Client: The target is an M48 family metallopeptidase from Bacteroidota: MSREVNNQCHGKKDGERVIRKWFREKAKHHFENILETTFPKFKKYSVPFPELSIRQMPTRWGSCTPKGKVILNLELVKAPKGCIEYVIIHELCHLIEHNHTKAFYDLQETIFPEWKKWKERLEYQLV

The starting nanobody, numbered sequentially: EVQLQASGGGLVQAGGSLRLSCAASGSDFDISIMAWYRQSPGKERELVAKSIFRSTEYADSVKGRFTISNDAAKNTVDLQMNSLKPEDTAVYYCNALDLGPKIRPSDPYDVWGQGTQVTVSS

The two are predicted to dock like this:
Amino acid sequence: MSREVNNQCHGKKDGERVIRKWFREKAKHHFENILETTFPKFKKYSVPFPELSIRQMPTRWGSCTPKGKVILNLELVKAPKGCIEYVIIHELCHLIEHNHTKAFYDLQETIFPEWKKWKERLEYQLV
Amino acid sequence: EVQLQASGGGLVQAGGSLRLSCAASGSDFDISIMAWYRQSPGKERELVAKSIFRSTEYADSVKGRFTISNDAAKNTVDLQMNSLKPEDTAVYYCNALDLGPKIRPSDPYDVWGQGTQVTVSS
């Protein structure tokens, strides 16, 4: 790690790009680990394991595409694990309940009873 | 900034066809739910078609005549309108709804495009 950062970049601009790429890859691995431990909670709903990708998004911590891909904001990596779990569970719930209806919130609360705590943490500490 | 641009409106005779297109500018378009709404003068905006996770929803008045489709390569959501009737005359709006957790709680869940006028003459 330190050798990659310190000595092997030809220019400052290239070094920053390599560090950003490496950081993005580490964040993806972290999110994938959390997704793997979280997804079993959805087994009885017969949803497929989602493809995961990372983007910097200006307005959202996460998104679920019409094809069922889960997208997480790179900046979410800075959040406590519970916040990351909340976002992942929220997007997985959208594979089952596509709008913010009573059924969606009942599902989310069933899967993750502490969701309000972590949603509030995310809104007040990372904004 | 994310903005939606609707295009393809115009004047057409009853029984004709039009294809509307909605493109996002400024960011990737493959976020959540894409929809088309329409509004006639003096009426409330109403849903026409919605693209939901691997399925579609249509207003009863347009079923079998209108088709919503996604073009991932162009980052557009299109509305093919066939067998048009005078009552389809309206300003058509596209809408992108992303229900993911917001960074700012006050930010809206949705984005609206400019409207495009569709006029169907008898």
């Amino acid at each position: 790690m330190s050798r990659e950062v310190n000595n092997q970049c030809h220019g400052k601009k290239d070094g920053e790009r390599v560090i950003r790429k490496w950081f993005r890859e580490k964040a993806k691995h972290h999110f994938e680990n959390i997704l793997e431990t979280t997804f079993p909670k959805f087994k009885k709903y017969s949803v497929p394991f989602p493809e995961l990708s990372i983007r910097q998004m200006p307005t959202r911590w996460g998104s679920c595409t019409p094809k069922g891909k889960v997208i997480l904001n790179l900046e979410l990596v800075k959040a406590p694990k519970g916040c990351i779990e909340y976002v992942i569970i929220h997007e997985l719930c959208h594979l089952i309940e596509h709008n913010h209806t009573k059924a969606f919130y009942d599902l989310q609360e069933t899967i993750f009873p502490e969701w309000k705590k972590w949603k509030e943490r995310l809104e007040y500490q990372l904004v | 900034e994310v903005q939606l641009q609707a295009s393809g409106g115009g004047l057409v005779q009853a029984g004709g066809s039009l294809r509307l297109s909605c493109a996002a500018s400024g960011s990737d378009f493959d976020i959540s739910i894409m929809a088309w709404y329409r509004q006639s003068p003096g009426k409330e905006r109403e849903l026409v078609a919605k693209s939901i996770f691997r399925s579609t929803e249509y207003a009863d008045s347009v079923k079998g005549r209108f088709t919503i489709s996604n073009d991932a390569a162009k980052n557009t959501v299109d509305l093919q309108m066939n067998s048009l009737k005078p009552e389809d005359t309206a300003v058509y709006y596209c809408n992108a709804l992303d229900l993911g957790p917001k960074i700012r709680p006050s930010d809206p869940y949705d984005v609206w495009g400019q409207g495009t006028q569709v006029t169907v003459s008898s």

Consultant: Every structure and outcome here is computed, with no lab measurement behind it.

Client: Does changing the nanobody's aspartate 30 to glutamate, phenylalanine 53 to tyrosine and arginine 104 to methionine strengthen, weaken or preserve binding?

Consultant: Weakens it greatly, by this estimate. Originally, Asp30 forms a salt bridge with the target's Arg55, Phe53 rests against its Lys67, Gly68 and Leu95, and Arg104 has no lasting contact. The variant cannot be placed reliably, so no single swap takes the blame.

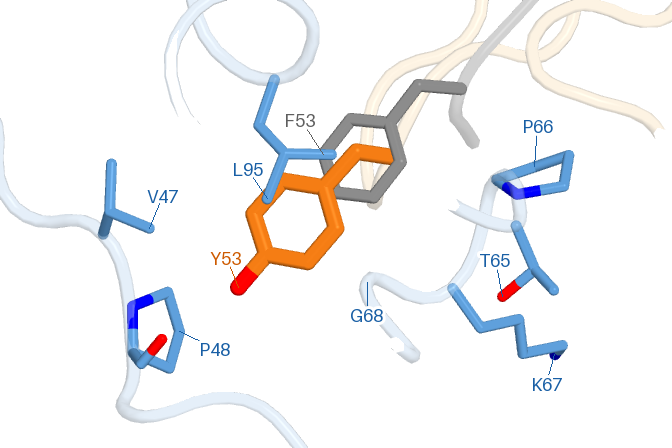
Phenylalanine 53 to tyrosine near target Lys67, Gly68 and Leu95, with the old side chain gray, the new orange and target residues blue. Each close-up shows one of several predicted models, with close polar atoms joined by dashes; the text follows the consensus of the predictions, so the two can differ.

Client: I can only fund improvements. Does phenylalanine 53 to leucine qualify?

Consultant: It qualifies; predicted binding rises. This CDR2 position keeps the target's Leu95 and trades Lys67 and Gly68 for His98. A smaller, nonaromatic side chain may fit better there. This variant becomes the incumbent, the design to beat.

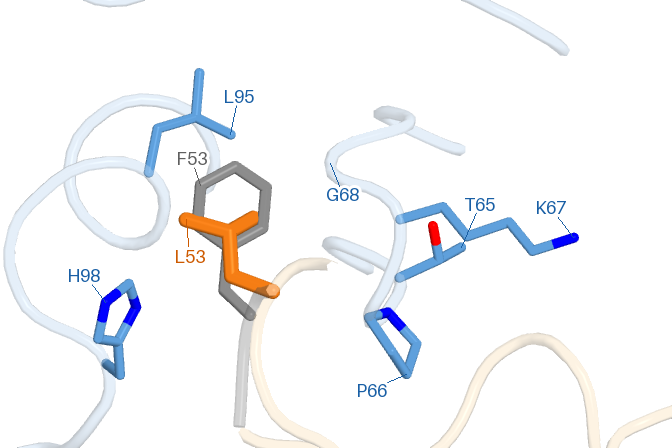
Phenylalanine 53 to leucine near target Leu95 and His98.

Client: Do arginine 54 to glutamine, proline 101 to asparagine and isoleucine 103 to tyrosine enhance affinity over the incumbent?

Consultant: No, predicted affinity is sharply diminished, with no dependable pose. The incumbent's Arg54 hydrogen-bonds to the target's backbone at Pro66 and Lys67. In CDR3, Pro101 nestles against target Trp61, Tyr86, Val87 and His90, and Ile103 against Thr59, Arg60 and Trp61. Polar asparagine may suit that largely aromatic pocket poorly, though the swaps are inseparable.

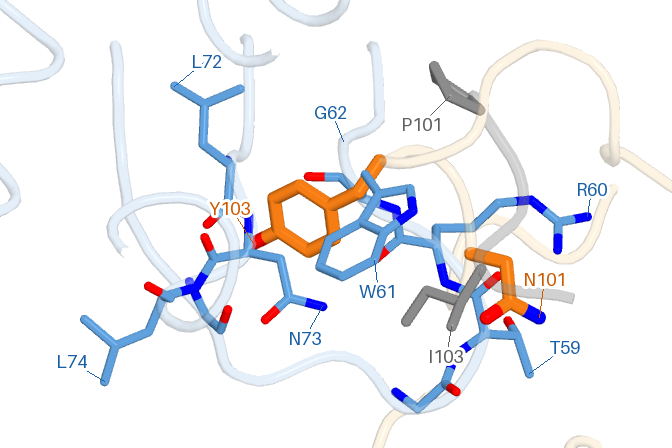
Isoleucine 103 to tyrosine and proline 101 to asparagine, overlaid on the earlier pose, with target Thr59, Arg60 and Trp61.

Client: What is your estimate for serine 32 to arginine with proline 101 to valine?

Consultant: Stronger binding, by this estimate, so both carry forward. Val101 keeps proline's pocket contacts and adds backbone hydrogen bonds to the target's Gly62 and Glu91. Unlike proline, valine has a backbone NH to donate, which may help. Position 32 goes from grazing target Pro66 to sitting near the like-charged Arg60, which the binder's Asp28 now pairs with. Neither swap earns sole credit.

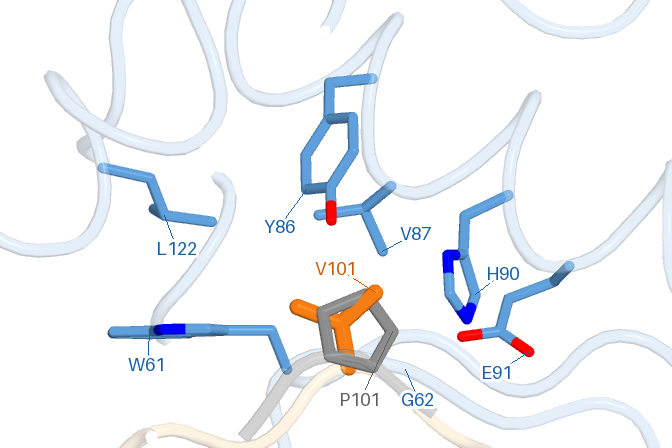
Proline 101 to valine among target Trp61, Gly62, Tyr86, Val87, His90 and Glu91.

Client: Is glycine 100 to arginine with arginine 104 to tyrosine worth funding?

Consultant: It isn't; predicted binding plunges, and no trustworthy pose emerges. The incumbent's Gly100 skims the target's Gly62, Ser63, His90 and Glu91, while Arg104 only brushes Thr59. I suspect arginine lacks room at 100.

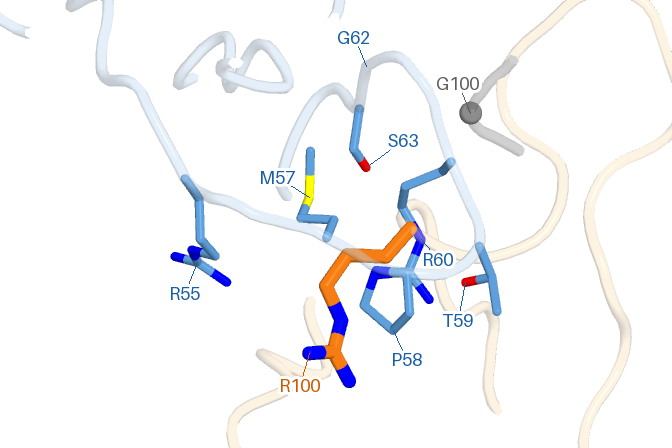
Glycine 100 to arginine, overlaid on the earlier pose, with target Arg60, Gly62 and Ser63.

Client: Do leucine 99 to aspartate and isoleucine 103 to arginine enhance affinity?

Consultant: No, it is predicted to be much diminished. Arg103 keeps isoleucine's contacts, adding a salt bridge to the target's Glu75 and a hydrogen bond to its Met57 backbone. Asp99 keeps leucine's backbone bonds to target His90, His94 and His100 but loses contact with Asn99. The binder's Asp28 also loses its bridge to target Arg55. Burying charge at formerly hydrophobic positions may cost more than the new bonds repay.

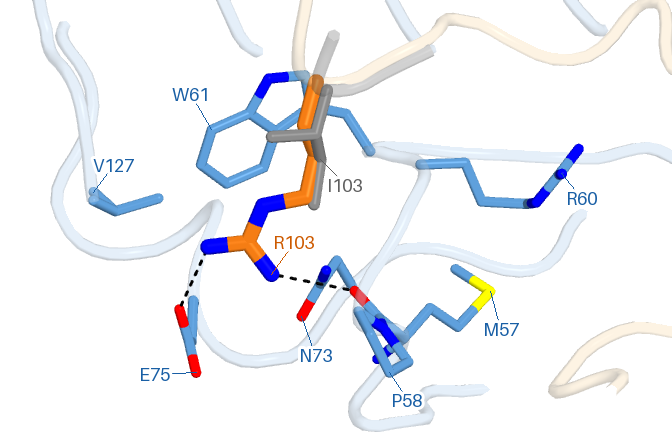
Isoleucine 103 to arginine near target Met57, Arg60, Trp61 and Glu75.

Client: Would lysine 102 to arginine with tyrosine 109 to tryptophan strengthen, weaken or preserve binding?

Consultant: Strengthen it, by this estimate, giving a new incumbent. Lys102 merely sits near the target's like-charged Arg60, whereas Arg102 packs against it, perhaps because flat guanidinium groups can stack. Trp109 keeps tyrosine's contact with target His100 and adds a backbone hydrogen bond to Arg60, as do the binder's Asp98 and Gly100. Either swap could be responsible.

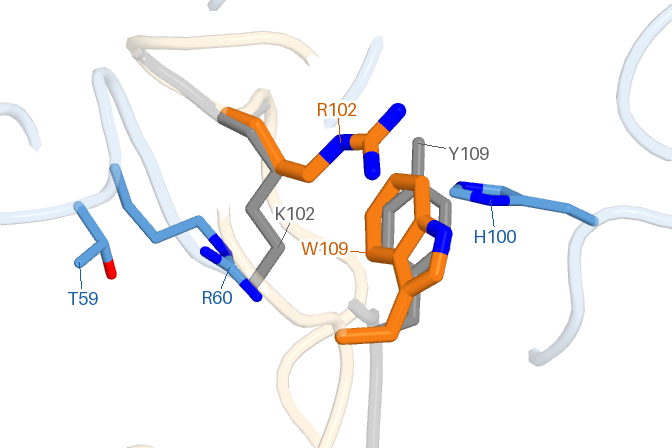
Lysine 102 to arginine and tyrosine 109 to tryptophan, with target Thr59, Arg60 and His100.

Client: Do leucine 99 to aspartate, arginine 102 to leucine and tryptophan 109 to tyrosine merit my budget?

Consultant: They don't; predicted binding falls steeply, without a credible pose. The incumbent's Leu99 lies against the target's His94, Asn99 and His100, Arg102 against Arg60, and Trp109 against His100. Asp99 now features in two heavy losses, making it a suspect, though never in isolation.

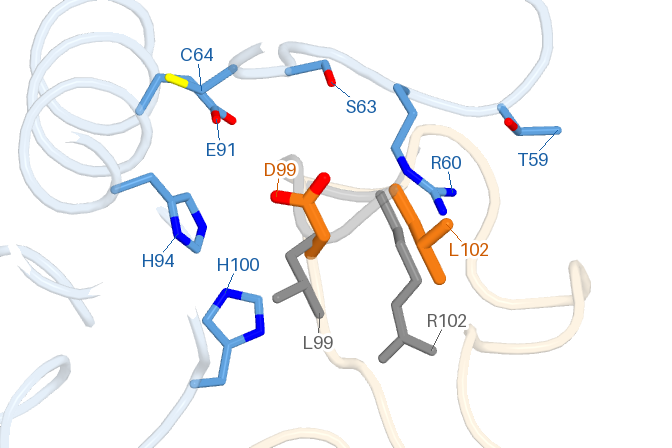
Leucine 99 to aspartate and arginine 102 to leucine, with target Arg60, His94 and His100.

Client: Do aspartate 30 to lysine, glycine 100 to isoleucine and isoleucine 103 to glycine enhance affinity?

Consultant: No, expected affinity is greatly diminished, and the placement is unreliable. Lys30 reverses the charge that pairs with the target's Arg55, Ile100 adds bulk where glycine's backbone bonds to its Arg60, and Gly103 removes the side chain covering its Thr59, Arg60 and Trp61. Any could hurt.

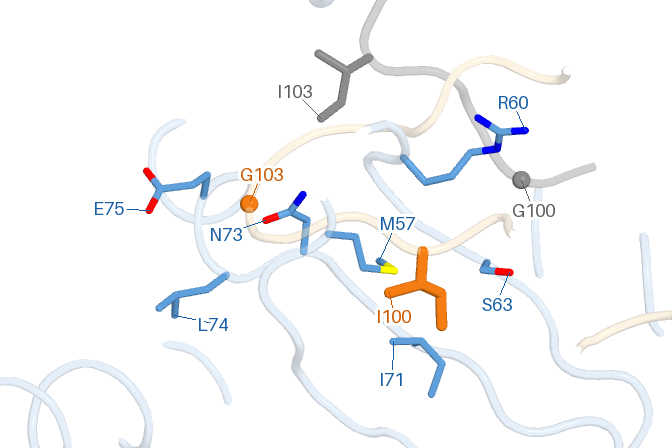
Isoleucine 103 to glycine and glycine 100 to isoleucine, overlaid on the earlier pose, with target Met57, Arg60 and Ser63.

Client: What is your estimate for phenylalanine 29 to serine, leucine 97 to glutamate and tryptophan 109 to tyrosine?

Consultant: Binding strengthens, by this estimate, and all three enter the incumbent. Positions 29 and 97 have no persistent target contact before or after, and Tyr109 keeps tryptophan's contacts. In CDR1, Ser27 and Asp28 newly touch the target's Pro58 and Met57, respectively. The loop may settle differently, but the contacts don't clearly explain the gain.

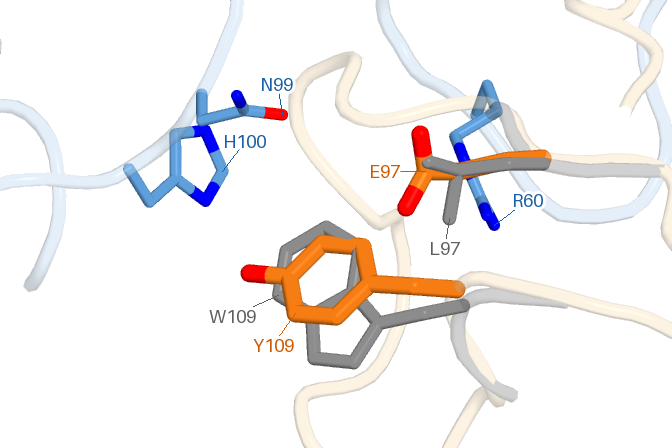
Tryptophan 109 to tyrosine and leucine 97 to glutamate, with target Arg60, Asn99 and His100.

Client: Does glycine 100 to tyrosine with valine 101 to tryptophan qualify for funding?

Consultant: It doesn't; predicted binding collapses, leaving no convincing pose. The incumbent's Gly100 and Val101 sit close to the target's Gly62, His90 and Glu91, where two bulky aromatics probably cannot fit.

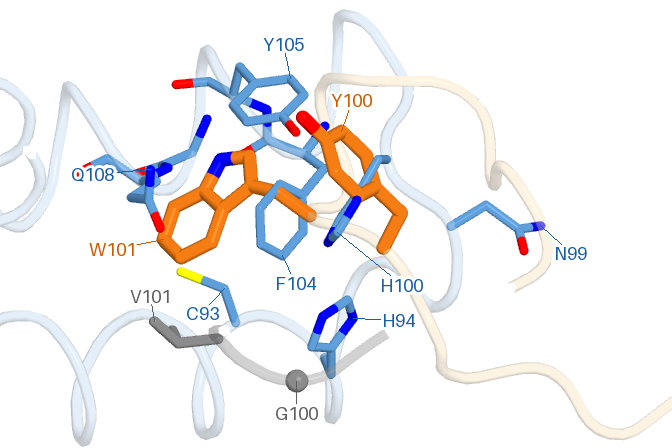
Valine 101 to tryptophan and glycine 100 to tyrosine, overlaid on the earlier pose, with target His94, Asn99 and His100.

Client: Does arginine 54 to asparagine enhance affinity?

Consultant: No, predicted affinity is comparable, so the incumbent stays. By now Arg54 has no regular target contact, and asparagine makes none either.

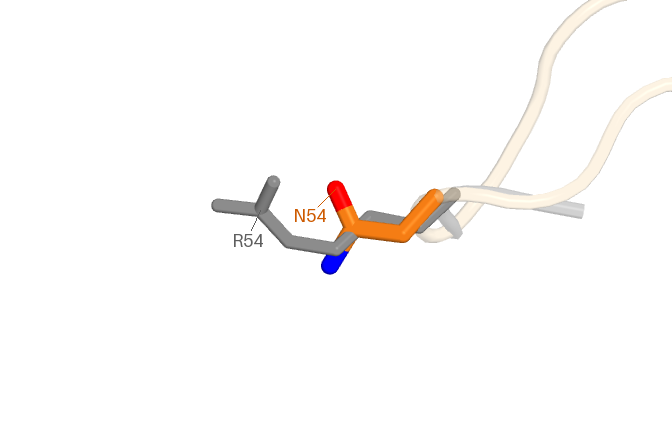
Arginine 54 to asparagine, with no target residue near enough to draw.

Client: Does glycine 100 to aspartate strengthen, weaken or preserve binding?

Consultant: Weakens it severely, by this estimate, with no reliable pose. This lone swap puts a side chain where glycine slips past the target's Arg60, Gly62, Ser63, His90 and Glu91. Repulsion from Glu91 may contribute, but crowding or a need for glycine's flexibility better fits the losses with arginine, isoleucine and tyrosine too.

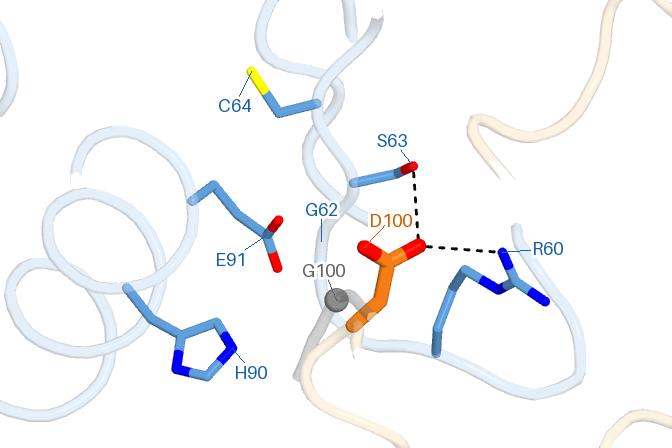
Glycine 100 to aspartate near target Gly62, Ser63, His90 and Glu91.

Client: Should I fund isoleucine 33 to tyrosine with valine 101 to histidine?

Consultant: No; predicted binding drops sharply. Tyr33 keeps the target's Pro66 and reaches its His98. His101 retains valine's backbone bonds and hydrogen-bonds to target Tyr86, but loses Val87. The pocket may prefer a compact nonpolar group, although Tyr33 could share the blame.

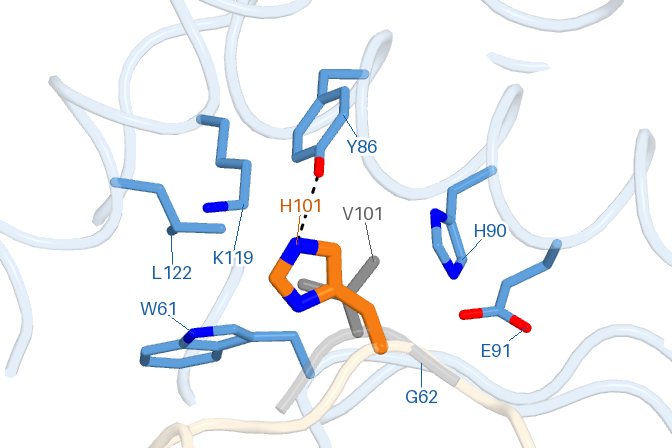
Valine 101 to histidine among target Trp61, Tyr86, His90 and Glu91.

Client: Does isoleucine 31 to tyrosine enhance affinity over the incumbent?

Consultant: No, predicted affinity is diminished. Ile31 touches only the target's Thr65, while tyrosine adds Arg55, Met57, Ser63 and Ile71. However, the binder's Ser27, Asp28 and Pro105 lose their respective contacts with target Pro58, Met57 and Glu123. The ring may gain its contacts by displacing others.

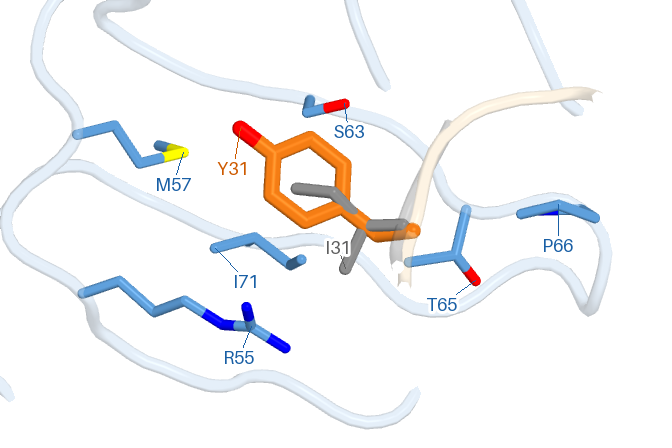
Isoleucine 31 to tyrosine near target Arg55, Met57, Ser63, Thr65 and Ile71.

Client: Which design comes out best?

Consultant: The incumbent, with Ser29, Arg32, Leu53, Glu97, Val101 and Arg102, and position 109 back to tyrosine. It has a confidently modelled interface and far better predicted binding than the start.

Its sequence: EVQLQASGGGLVQAGGSLRLSCAASGSDSDIRIMAWYRQSPGKERELVAKSILRSTEYADSVKGRFTISNDAAKNTVDLQMNSLKPEDTAVYYCNAEDLGVRIRPSDPYDVWGQGTQVTVSS

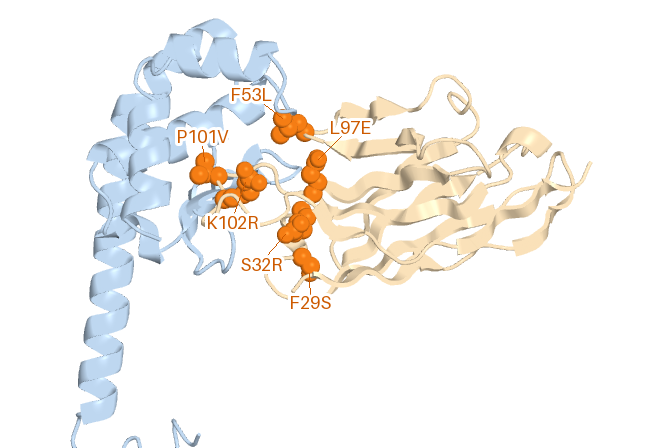
The final complex, target pale blue and nanobody pale orange, with side chains that differ from the start as orange spheres.

Client: What does this target want from a binder?

Consultant: The predictions favor a CDR3 that pairs its backbone with the target's Thr59 to Gly62 and reaches its His90, His94 and His100. In the binder, that means hydrophobic Leu99 and Ile103, glycine at 100, and compact, nonpolar valine at 101. Asp98 and Arg102 engage target Arg60, while an aromatic at 109 meets target His100. Outside CDR3, they favor Asp28 and Asp30 facing target Arg55, and Leu53 against target Leu95 and His98.

They argue against replacing the binder's Gly100 or enlarging Ile31 to tyrosine. More tentatively, since those swaps never come alone, avoid charge at 99 and 103 and bulky or polar side chains at 101.